Tuning an antibody against the UPF0179 protein Maeo_1037

The surface covered by this antibody is a patch on Maeo_1037, a UPF0179 protein from Methanococcus aeolicus. It runs from a lysine-bearing helical segment through a short loop into a strand, and takes in neighbouring residues from later in the chain. Along it, leucines and exposed backbone lie among charged side chains.

The target sequence: MDKRITLIGSKIAKTGNEFIYCGVLEECSECRFKKICHDGLIVGKRYRIVSVRSAKHPCIAYGDGVKVIEVEPSNNFTILIESKKALEGLTLSHSDIQCNNILCKYYNLCHSEGMPEKYKIMELHEKIKCPKGNSLIKATVSTIN

The starting antibody Fv: VH: QVQLQESGPGLVKPSQTLSLTCTVSGYSFSSGSWWHWIRQHPGKGLEWIGSIFYEGSTYYNPSLKSLVTISADTSKNQFSLKLSSVTAADTAVYYCARDWDEGDKPYYMDVWGQGTTVTVSS VL: DIQMTQSPSSVSASVGDRVTITCRASQGIRTSLAWYQQKPGKAPEPLIYEASTLQSGVPSRFSGSGSGTDFTLTISSLQPEDFATYYCQQARSFPPTFGQGTKLEIK

Co-folded model of the target and the binder:
């Protein structure tokens, strides 16, 4: 089990949320939580929150404080990709899908926050019916470091 | 009517680089998706060598990866194959192919060139 | 790599016969399978994609079926122009791979 304990801003501390660890801030150099916040995390690596403890703690970087969370590495996630690019095992560079429909039920799969620059297609799922007519397929992808 | 035509030397000496060009007519390279090189060994059937996507990304058969380079010249509507350090095992008929234009899934070849025979011999 | 195995390696048949050629994938490919026909001295030509969808201009006597690992190409009534070598090809997983071919000969 690669679960780790860290702290994150109270507003984003929700089970299922993901983030990219960006490293130690200069303000954290004297923080009494520095070791718990940062030990065992790899800069640039994506993590998923698997549990959240309710107590808040003060943090100079987060005005509403932080909560203790348990995280695990998140190498795989689901996105929509162009069907013509979709072969399992292929490594692709990220490219934008031109669509501004924020009310689309697939919006978050087309515009996933923290989208990696490159990804490997692990598994292809069903095609979806894009309202704009784009030929898109749902895929589980793995991050490339 | 789309046509693909392979060109290049038919005889190559061992350890040299095989170099082939596919010329596309009746269709723009940039309008397509994937463009493929496939070879056919005597008595062994078909082997996919590699592909180039219209924006320039290249992907190669892992068994050949360190030896293969695929490139495109969009101004000439051409794409090319180089295979380095050839041996007699690289003797084959070489085809270029377009990925299926009307389909929404990759790696189905709909238009093939006529093929060019390359012999690797001392 | 996914290995594609065709059976039989060759078949002799007469005009008017029904012929079935099989293709087996070493792991599941759902319906991501194409069939090609190759006549001597010619490039392969597409017949079927996605296991069962005929390419435009292909006669209706050709049909494909199957999913997962086991696929068939059927020619319901052979014509003289159908004597050729047939290849299957998977398009599910990188790298794409071909079967070794089935030669259909006149008898």
């Amino acid at each position: 089990m690669d679960k780790r304990i860290t702290l994150i801003g109270s507003k984003i501390a929700k089970t299922g949320n993901e983030f990219i660890y960006c490293g130690v801030l200069e303000e954290c150099s004297e923080c009494r939580f520095k070791k718990i916040c940062h030990d065992g995390l790899i800069v640039g690596k994506r993590y998923r929150i698997v549990s959240v403890r309710s107590a808040k703690h003060p943090c100079i970087a987060y005005g509403d404080g932080v909560k203790v969370i348990e995280v695990e590495p998140s190498n795989n996630f689901t996105i929509l990709i162009e069907s013509k690019k979709a072969l399992e095992g292929l490594t692709l560079s990220h490219s934008d899908i031109q669509c501004n429909n924020i009310l689309c039920k697939y919006y978050n799969l087309c515009h996933s926050e923290g989208m990696p620059e490159k990804y490997k297609i692990m598994e292809l799922h069903e095609k979806i019916k894009c309202p704009k007519g784009n030929s898109l397929i749902k895929a589980t992808v793995s991050t490339i470091n | 009517q789309v046509q693909l035509q392979e060109s290049g030397p038919g005889l190559v000496k061992p350890s040299q680089t095989l170099s082939l060009t596919c010329t596309v007519s009746g269709y723009s390279f940039s309008s397509g998706s994937w463009w493929h090189w496939i070879r056919q060994h005597p008595g062994k059937g078909l082997e996919w060598i590699g592909s180039i996507f219209y924006e320039g990304s290249t992907y190669y058969n892992p068994s050949l990866k360190s030896l293969v380079t695929i490139s495109a010249d969009t101004s000439k509507n051409q794409f090319s194959l180089k295979l380095s350090s050839v041996t007699a095992a690289d003797t084959a008929v070489y085809y270029c192919a377009r990925d299926w234009d009307e389909g929404d899934k990759p790696y189905y070849m709909d238009v093939w060139g006529q093929g060019t025979t390359v012999t690797v011999s001392s | 790599d996914i290995q594609m195995t065709q059976s039989p390696s060759s078949v002799s048949a007469s005009v008017g016969d029904r012929v079935t050629i099989t293709c087996r994938a070493s792991q599941g490919i759902r319906t991501s399978l194409a069939w090609y026909q190759q006549k001597p001295g010619k490039a392969p030509e597409p017949l079927i994609y996605e296991a069962s969808t005929l390419q435009s201009g292909v006669p209706s006597r050709f049909s494909g079926s199957g999913s997962g690992t086991d696929f068939t190409l059927t020619i319901s009534s052979l014509q003289p122009e159908d004597f050729a070598t047939y290849y299957c090809q998977q398009a599910r997983s990188f790298p794409p791979t071909f079967g070794q071919g089935t030669k259909l000969e006149i008898k």

All structures and effects described here are computational, with each outcome decided by a prediction and not by an experiment. Antibody residues carry the prefix H: for the heavy chain or L: for the light chain, and unprefixed residues belong to the target. Numbering is sequential along each chain. Every round altered the incumbent, meaning the best design so far.

In the starting model, the heavy chain gathered around Lys84 and Lys85, laid H:Tyr59 along the strand from Leu90 to Leu92, and reached Lys127 with its third hypervariable loop, CDR-H3. The light chain met Leu87, Glu88, Leu90 and the backbone of Leu124.

Round 1 tried H:D104H, and the model suggested that it left affinity for the target far lower than before. In CDR-H3, H:Asp104 had rested against Lys127 and formed a salt bridge with it. Histidine is bulkier and mostly uncharged, so it cannot readily reproduce that pairing. The starting design may have depended on the bridge, but the variant could not be placed reliably on the target, leaving that explanation unconfirmed. The change was dropped.

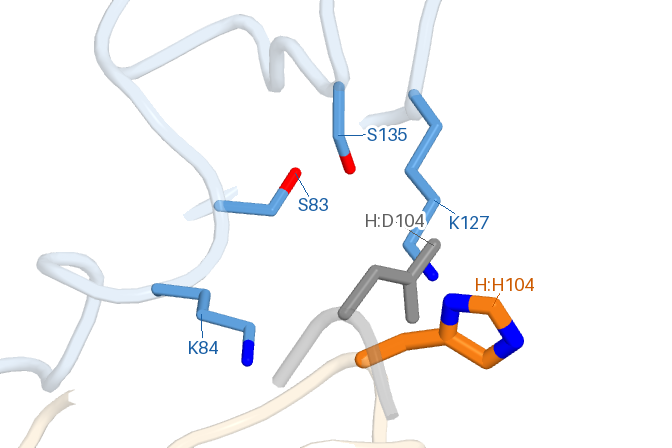
The H:D104H site, with the old side chain in gray, the new one in orange, and target residues Ser83, Lys84, Lys127 and Ser135 in blue. The close-ups each come from a single predicted structure, whose polar contacts are dashed; some don't hold up in repeat predictions, and the text doesn't count them.

Round 2 brought H:Y59W/H:D104L, which made the predicted interaction much weaker relative to the incumbent. H:Tyr59, in CDR-H2, had lain against Leu90, Thr91 and Leu92 and hydrogen-bonded to the Thr91 backbone. Tryptophan is larger and lacks the hydroxyl, while leucine offers Lys127 no opposite charge. No dependable complex emerged to show which mattered, and neither change was kept.

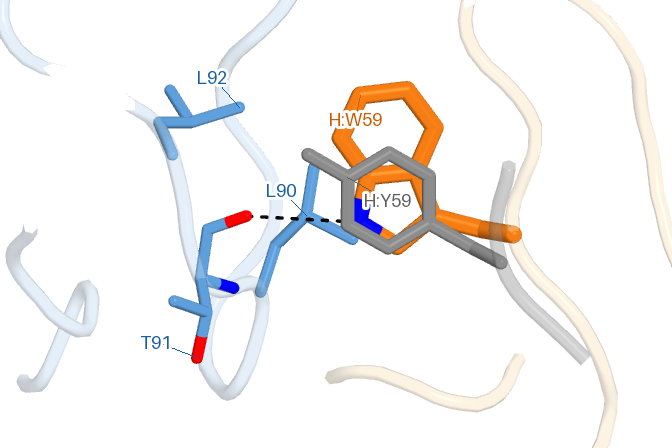
H:Y59W beside target residues Leu90, Thr91 and Leu92.

In round 3, the H:W34H/L:R92M form was predicted to grip the target about as tightly as the incumbent. H:Trp34, in CDR-H1, had touched Leu90 and bonded to the Lys84 backbone, whereas histidine found no lasting partner. L:Arg92, in CDR-L3, had held Glu88 by a salt bridge and a backbone hydrogen bond and also bonded to the Leu124 backbone. Methionine only grazed Leu87 and Glu88.

Nearby, the H:Asp99 salt bridge and the H:Trp100 bond to Lys84 disappeared, as did the H:Tyr59 bond to Thr91, while H:Phe53 and H:Asp101 picked up Lys84. The contacts do not readily explain why these losses cost so little. The starting design stayed.

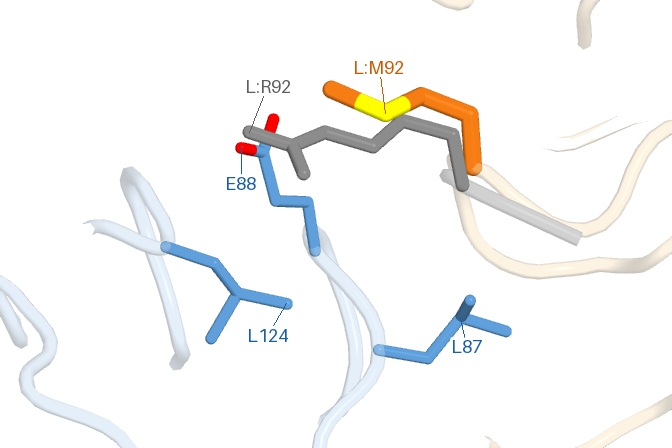
L:R92M with target residues Leu87, Glu88 and Leu124.

For round 4, the model suggested that H:W34Y/H:K105H left affinity slightly higher than before. H:Tyr34 hydrogen-bonded to the backbone of Lys85, replacing the tryptophan's contacts with Lys84 and Leu90. In CDR-H3, H:Lys105 had only brushed Ser83 and Lys84, and histidine made no consistent contact. The H:Asp99 salt bridge to Lys84 was lost. The tyrosine's bond may have been better placed, or removing a positive charge near Lys84 may have helped. The two effects were not separated, and both changes entered the incumbent.

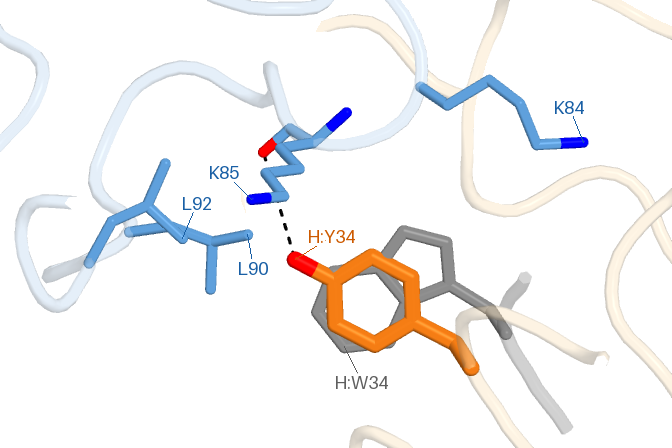
H:W34Y among target residues Lys84, Lys85, Leu90 and Leu92.

Round 5 tested H:P106W, which made the computed interaction far weaker than the incumbent's. H:Pro106 had nestled against Lys84 and Ala86. Proline is compact and restricts the backbone, so tryptophan could have crowded the target or reshaped CDR-H3, though the modelled complex was too uncertain to tell. The proline stayed.

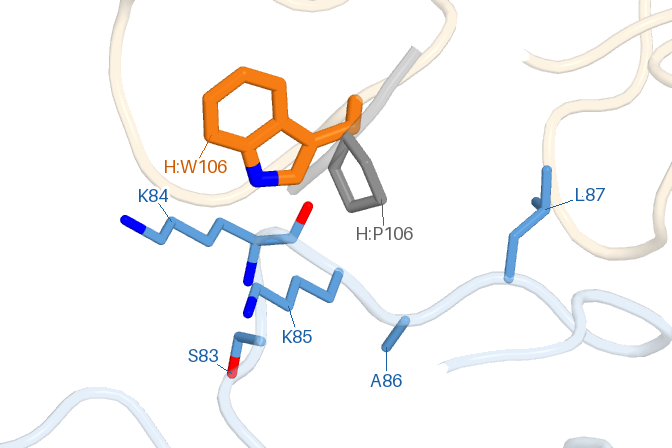
H:P106W next to the target stretch from Ser83 to Leu87.

In round 6, the L:S32M form was expected to grip the target much less tightly. L:Ser32, in CDR-L1, had made no sustained contact, and the methionine variant yielded no trustworthy arrangement on the target. A small polar side chain had become a long, flexible, hydrophobic one, but the contacts do not account for the drop. The change was set aside.

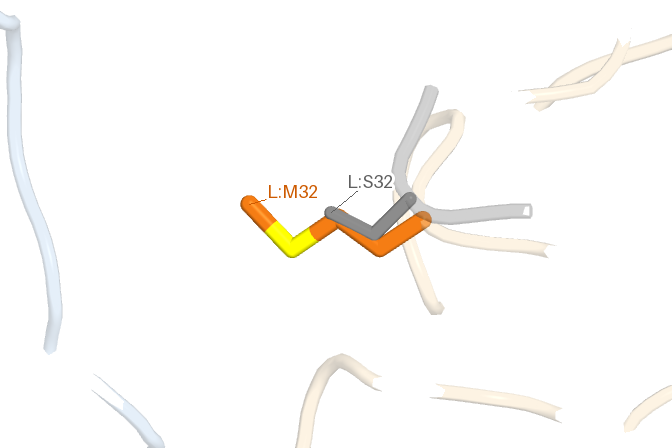
L:S32M, with no target residue near enough to be drawn.

Round 7 tried L:S32W, and the model suggested that it left affinity far higher than before. Tryptophan settled against Leu124, where serine had had no stable contact. Elsewhere, H:Tyr34 gained packing against Lys85 and Leu90, and H:Pro106 against Leu87, although L:Arg92 lost its bond to the Leu124 backbone. Given the methionine result, hydrophobicity alone seems insufficient. A broad, rigid ring probably covered the leucine in a way that a flexible chain could not. L:S32W was carried forward.

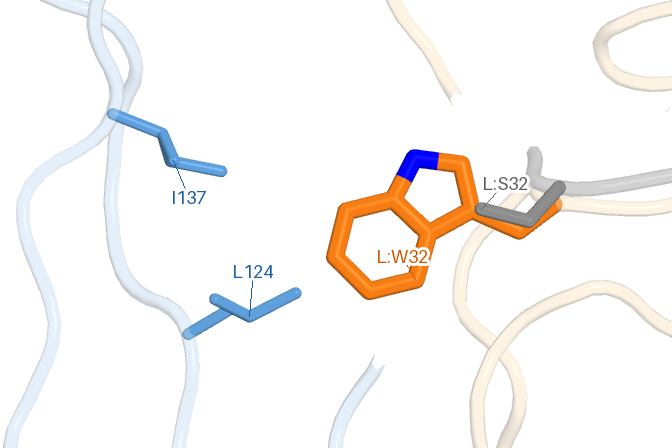
L:S32W with target residues Leu124 and Ile137.

Round 8 introduced H:W100Y, which made the predicted interaction much weaker relative to the incumbent. Both residues bonded to Lys84 through their own backbone in CDR-H3, so the differences lay elsewhere. H:Tyr34 lost its Lys85 backbone bond and its Leu90 contact while gaining contact with Lys84, and H:Tyr59 lost its bond to Thr91. A new hydrogen bond from H:Tyr54 to Glu82 and a salt bridge from H:Glu55 to Lys85 apparently did not compensate. The tryptophan may help seat the neighbouring loops, and it was retained.

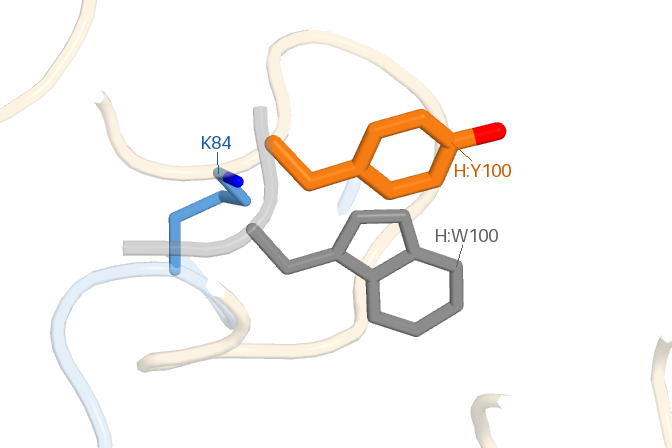
H:W100Y beside target residue Lys84.

In round 9, the H:S33H/H:F53R form gripped about as tightly as the incumbent in the prediction. In CDR-H1, histidine leaned on Lys84, which H:Ser33 had only skimmed. In CDR-H2, arginine preserved the packing of H:Phe53 against Lys85 but brought like charges together. L:Trp32 also reached Ile137 and L:Ser93 bonded to Glu88, while H:Trp100 lost its bond to Lys84. Added contact and repulsion may have cancelled, and neither change was adopted.

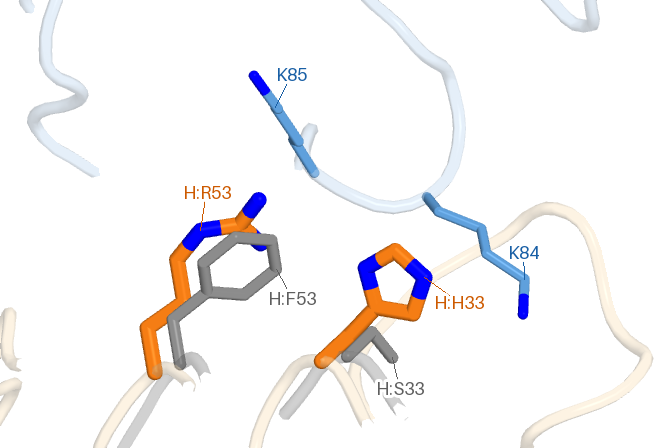
H:S33H/H:F53R with target residues Lys84 and Lys85.

For round 10, the model suggested that H:S33F/H:Y34D left affinity far lower than before. Phenylalanine lay against Lys84, but aspartate kept none of the hold that H:Tyr34 had on Lys85 and Leu90. The bonds from H:Tyr59 to Thr91 and from H:Asp101 to Lys84 also went. As in round 8, H:Tyr54 engaged Glu82 and H:Glu55 engaged Lys85, so new polar contacts need not signal a better design. Losing the tyrosine ring is a plausible cause, though it was not tested alone. The incumbent stood.

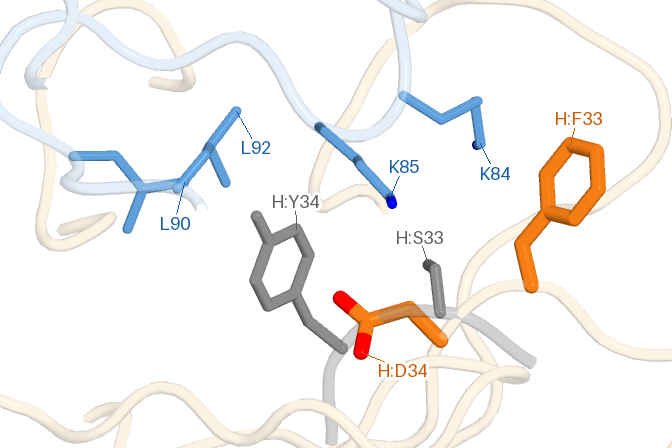
H:S33F/H:Y34D among target residues Lys84, Lys85, Leu90 and Leu92.

Round 11 tested H:S33Y/H:S57D, which made the modelled interaction stronger than the incumbent's. Where serine had scarcely reached Lys84, H:Tyr33 spread across Glu82, Lys84 and Lys85 and hydrogen-bonded to Glu82. Tyrosine suits such a surface because its ring can lie on the hydrocarbon stems of charged residues while its hydroxyl meets a carboxylate. In CDR-H2, H:Asp57 bonded to the target's Ser93 from a previously unengaged position. The H:Trp100 bond to Lys84 was lost. Either change could have supplied the gain, and both were kept.

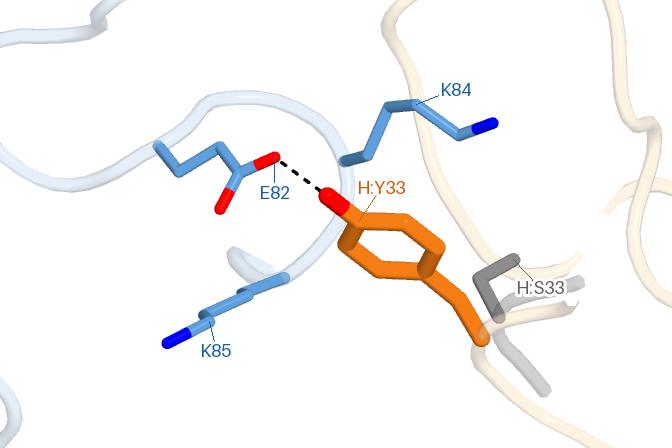
H:S33Y beside target residues Glu82, Lys84 and Lys85.

In round 12, the H:D104H/L:R92H form was predicted to grip roughly as tightly as the incumbent. The salt bridges to Lys127 and Glu88 were lost. H:His104 instead made a backbone hydrogen bond with Lys127 and both touched and bonded to Ser135. L:His92 only grazed Leu87 and Glu88, but L:Ser93 traded packing for a hydrogen bond to Glu88, and L:Trp32 reached Ile137. H:D104H had been very costly in round 1, so its effect appears to depend on the surrounding sequence, whether the accumulated changes or its partner here. The pair was not adopted.

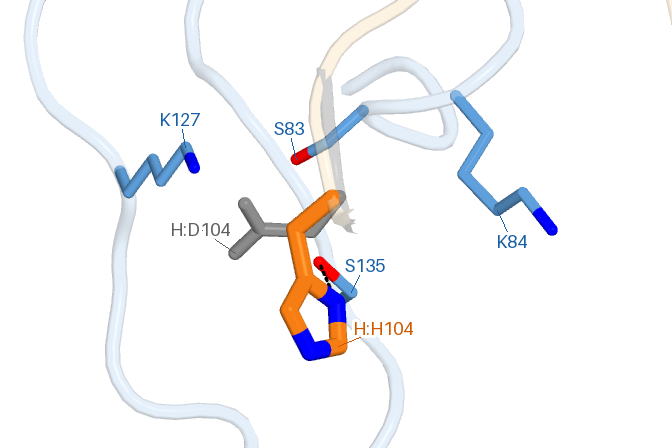
H:D104H with target residues Ser83, Lys84, Lys127 and Ser135.

Round 13 tried H:P106Y/L:S93I, and the model suggested that it left affinity far lower than before. H:Pro106 had fitted against Lys84, Ala86 and Leu87, and L:Ser93, in CDR-L3, against Glu88. The variant had no reliable placement from which to read new contacts. The result echoed round 5, where an aromatic residue also replaced the proline, although the branched isoleucine may have contributed. Both changes were dropped.

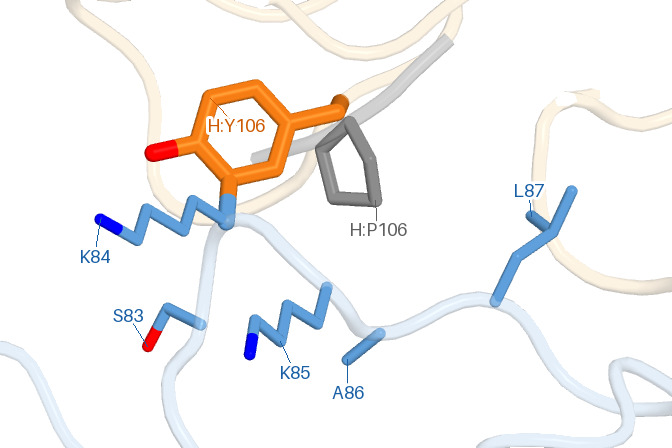
H:P106Y next to target residues Ser83 through Leu87.

Round 14 brought H:Y33W, which made the predicted interaction neither appreciably stronger nor weaker. Tryptophan still covered Glu82, Lys84 and Lys85 but lacked the hydrogen bond to Glu82. H:Trp100 and H:Gly103 gained backbone bonds to Lys84, H:Asp104 gained packing against Lys127, and L:Arg30 lost its bond to the His125 backbone. Aromatic coverage may matter more here than the hydroxyl, or the other gains may have offset its loss. The tyrosine stayed.

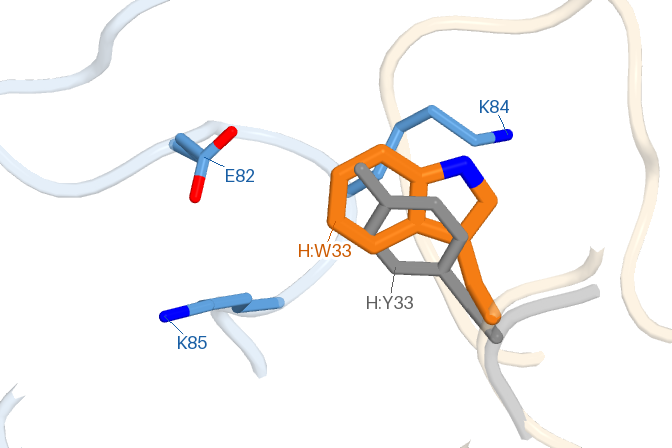
H:Y33W beside target residues Glu82, Lys84 and Lys85.

The best design overall was the incumbent from round 11, carrying H:S33Y/H:W34Y/H:S57D/H:K105H/L:S32W. It was predicted to bind far better than the start, and its interface was modelled with confidence.

Its sequence: VH: QVQLQESGPGLVKPSQTLSLTCTVSGYSFSSGYYWHWIRQHPGKGLEWIGSIFYEGDTYYNPSLKSLVTISADTSKNQFSLKLSSVTAADTAVYYCARDWDEGDHPYYMDVWGQGTTVTVSS VL: DIQMTQSPSSVSASVGDRVTITCRASQGIRTWLAWYQQKPGKAPEPLIYEASTLQSGVPSRFSGSGSGTDFTLTISSLQPEDFATYYCQQARSFPPTFGQGTKLEIK

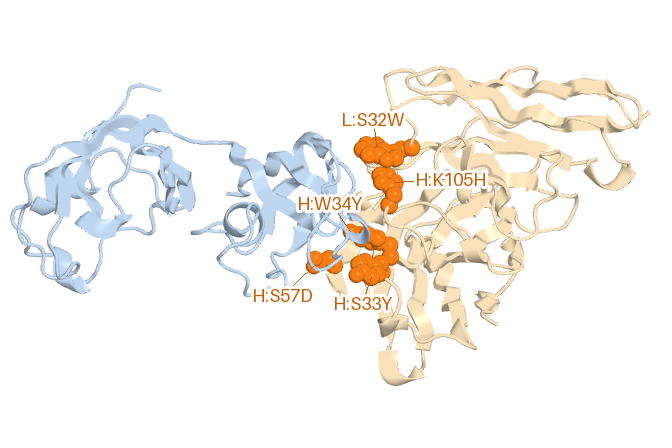
The whole final complex, with the target in pale blue, the antibody in pale orange, and side chains that differ from the start as orange spheres.

Against this target, the predictions favored aromatic rings at particular positions: tyrosine or tryptophan at H:33 over Glu82, Lys84 and Lys85, tyrosine at H:34 against Lys85 and Leu90, and tryptophan at L:32 on Leu124. Only the last was isolated as a gain on its own. H:Tyr59, H:Tyr107 and L:Phe94 covered the hydrophobic patch around Leu87 and Leu90, while compact H:Pro106 and bulky H:Trp100 appeared to maintain the fit. Polar partners completed the interface, with H:Asp57 meeting Ser93, H:Asp104 meeting Lys127 and L:Arg92 meeting Glu88, although those salt bridges were dispensable in some settings.

The predictions argued against a large aromatic residue at H:106, methionine at L:32 and tyrosine at H:100. Less certainly, because they came paired with other changes, aspartate at H:34 and tryptophan at H:59 were also disfavored. Removing the negative charge at H:104 was risky, and was tolerated only in a design where the replacement found contacts of its own.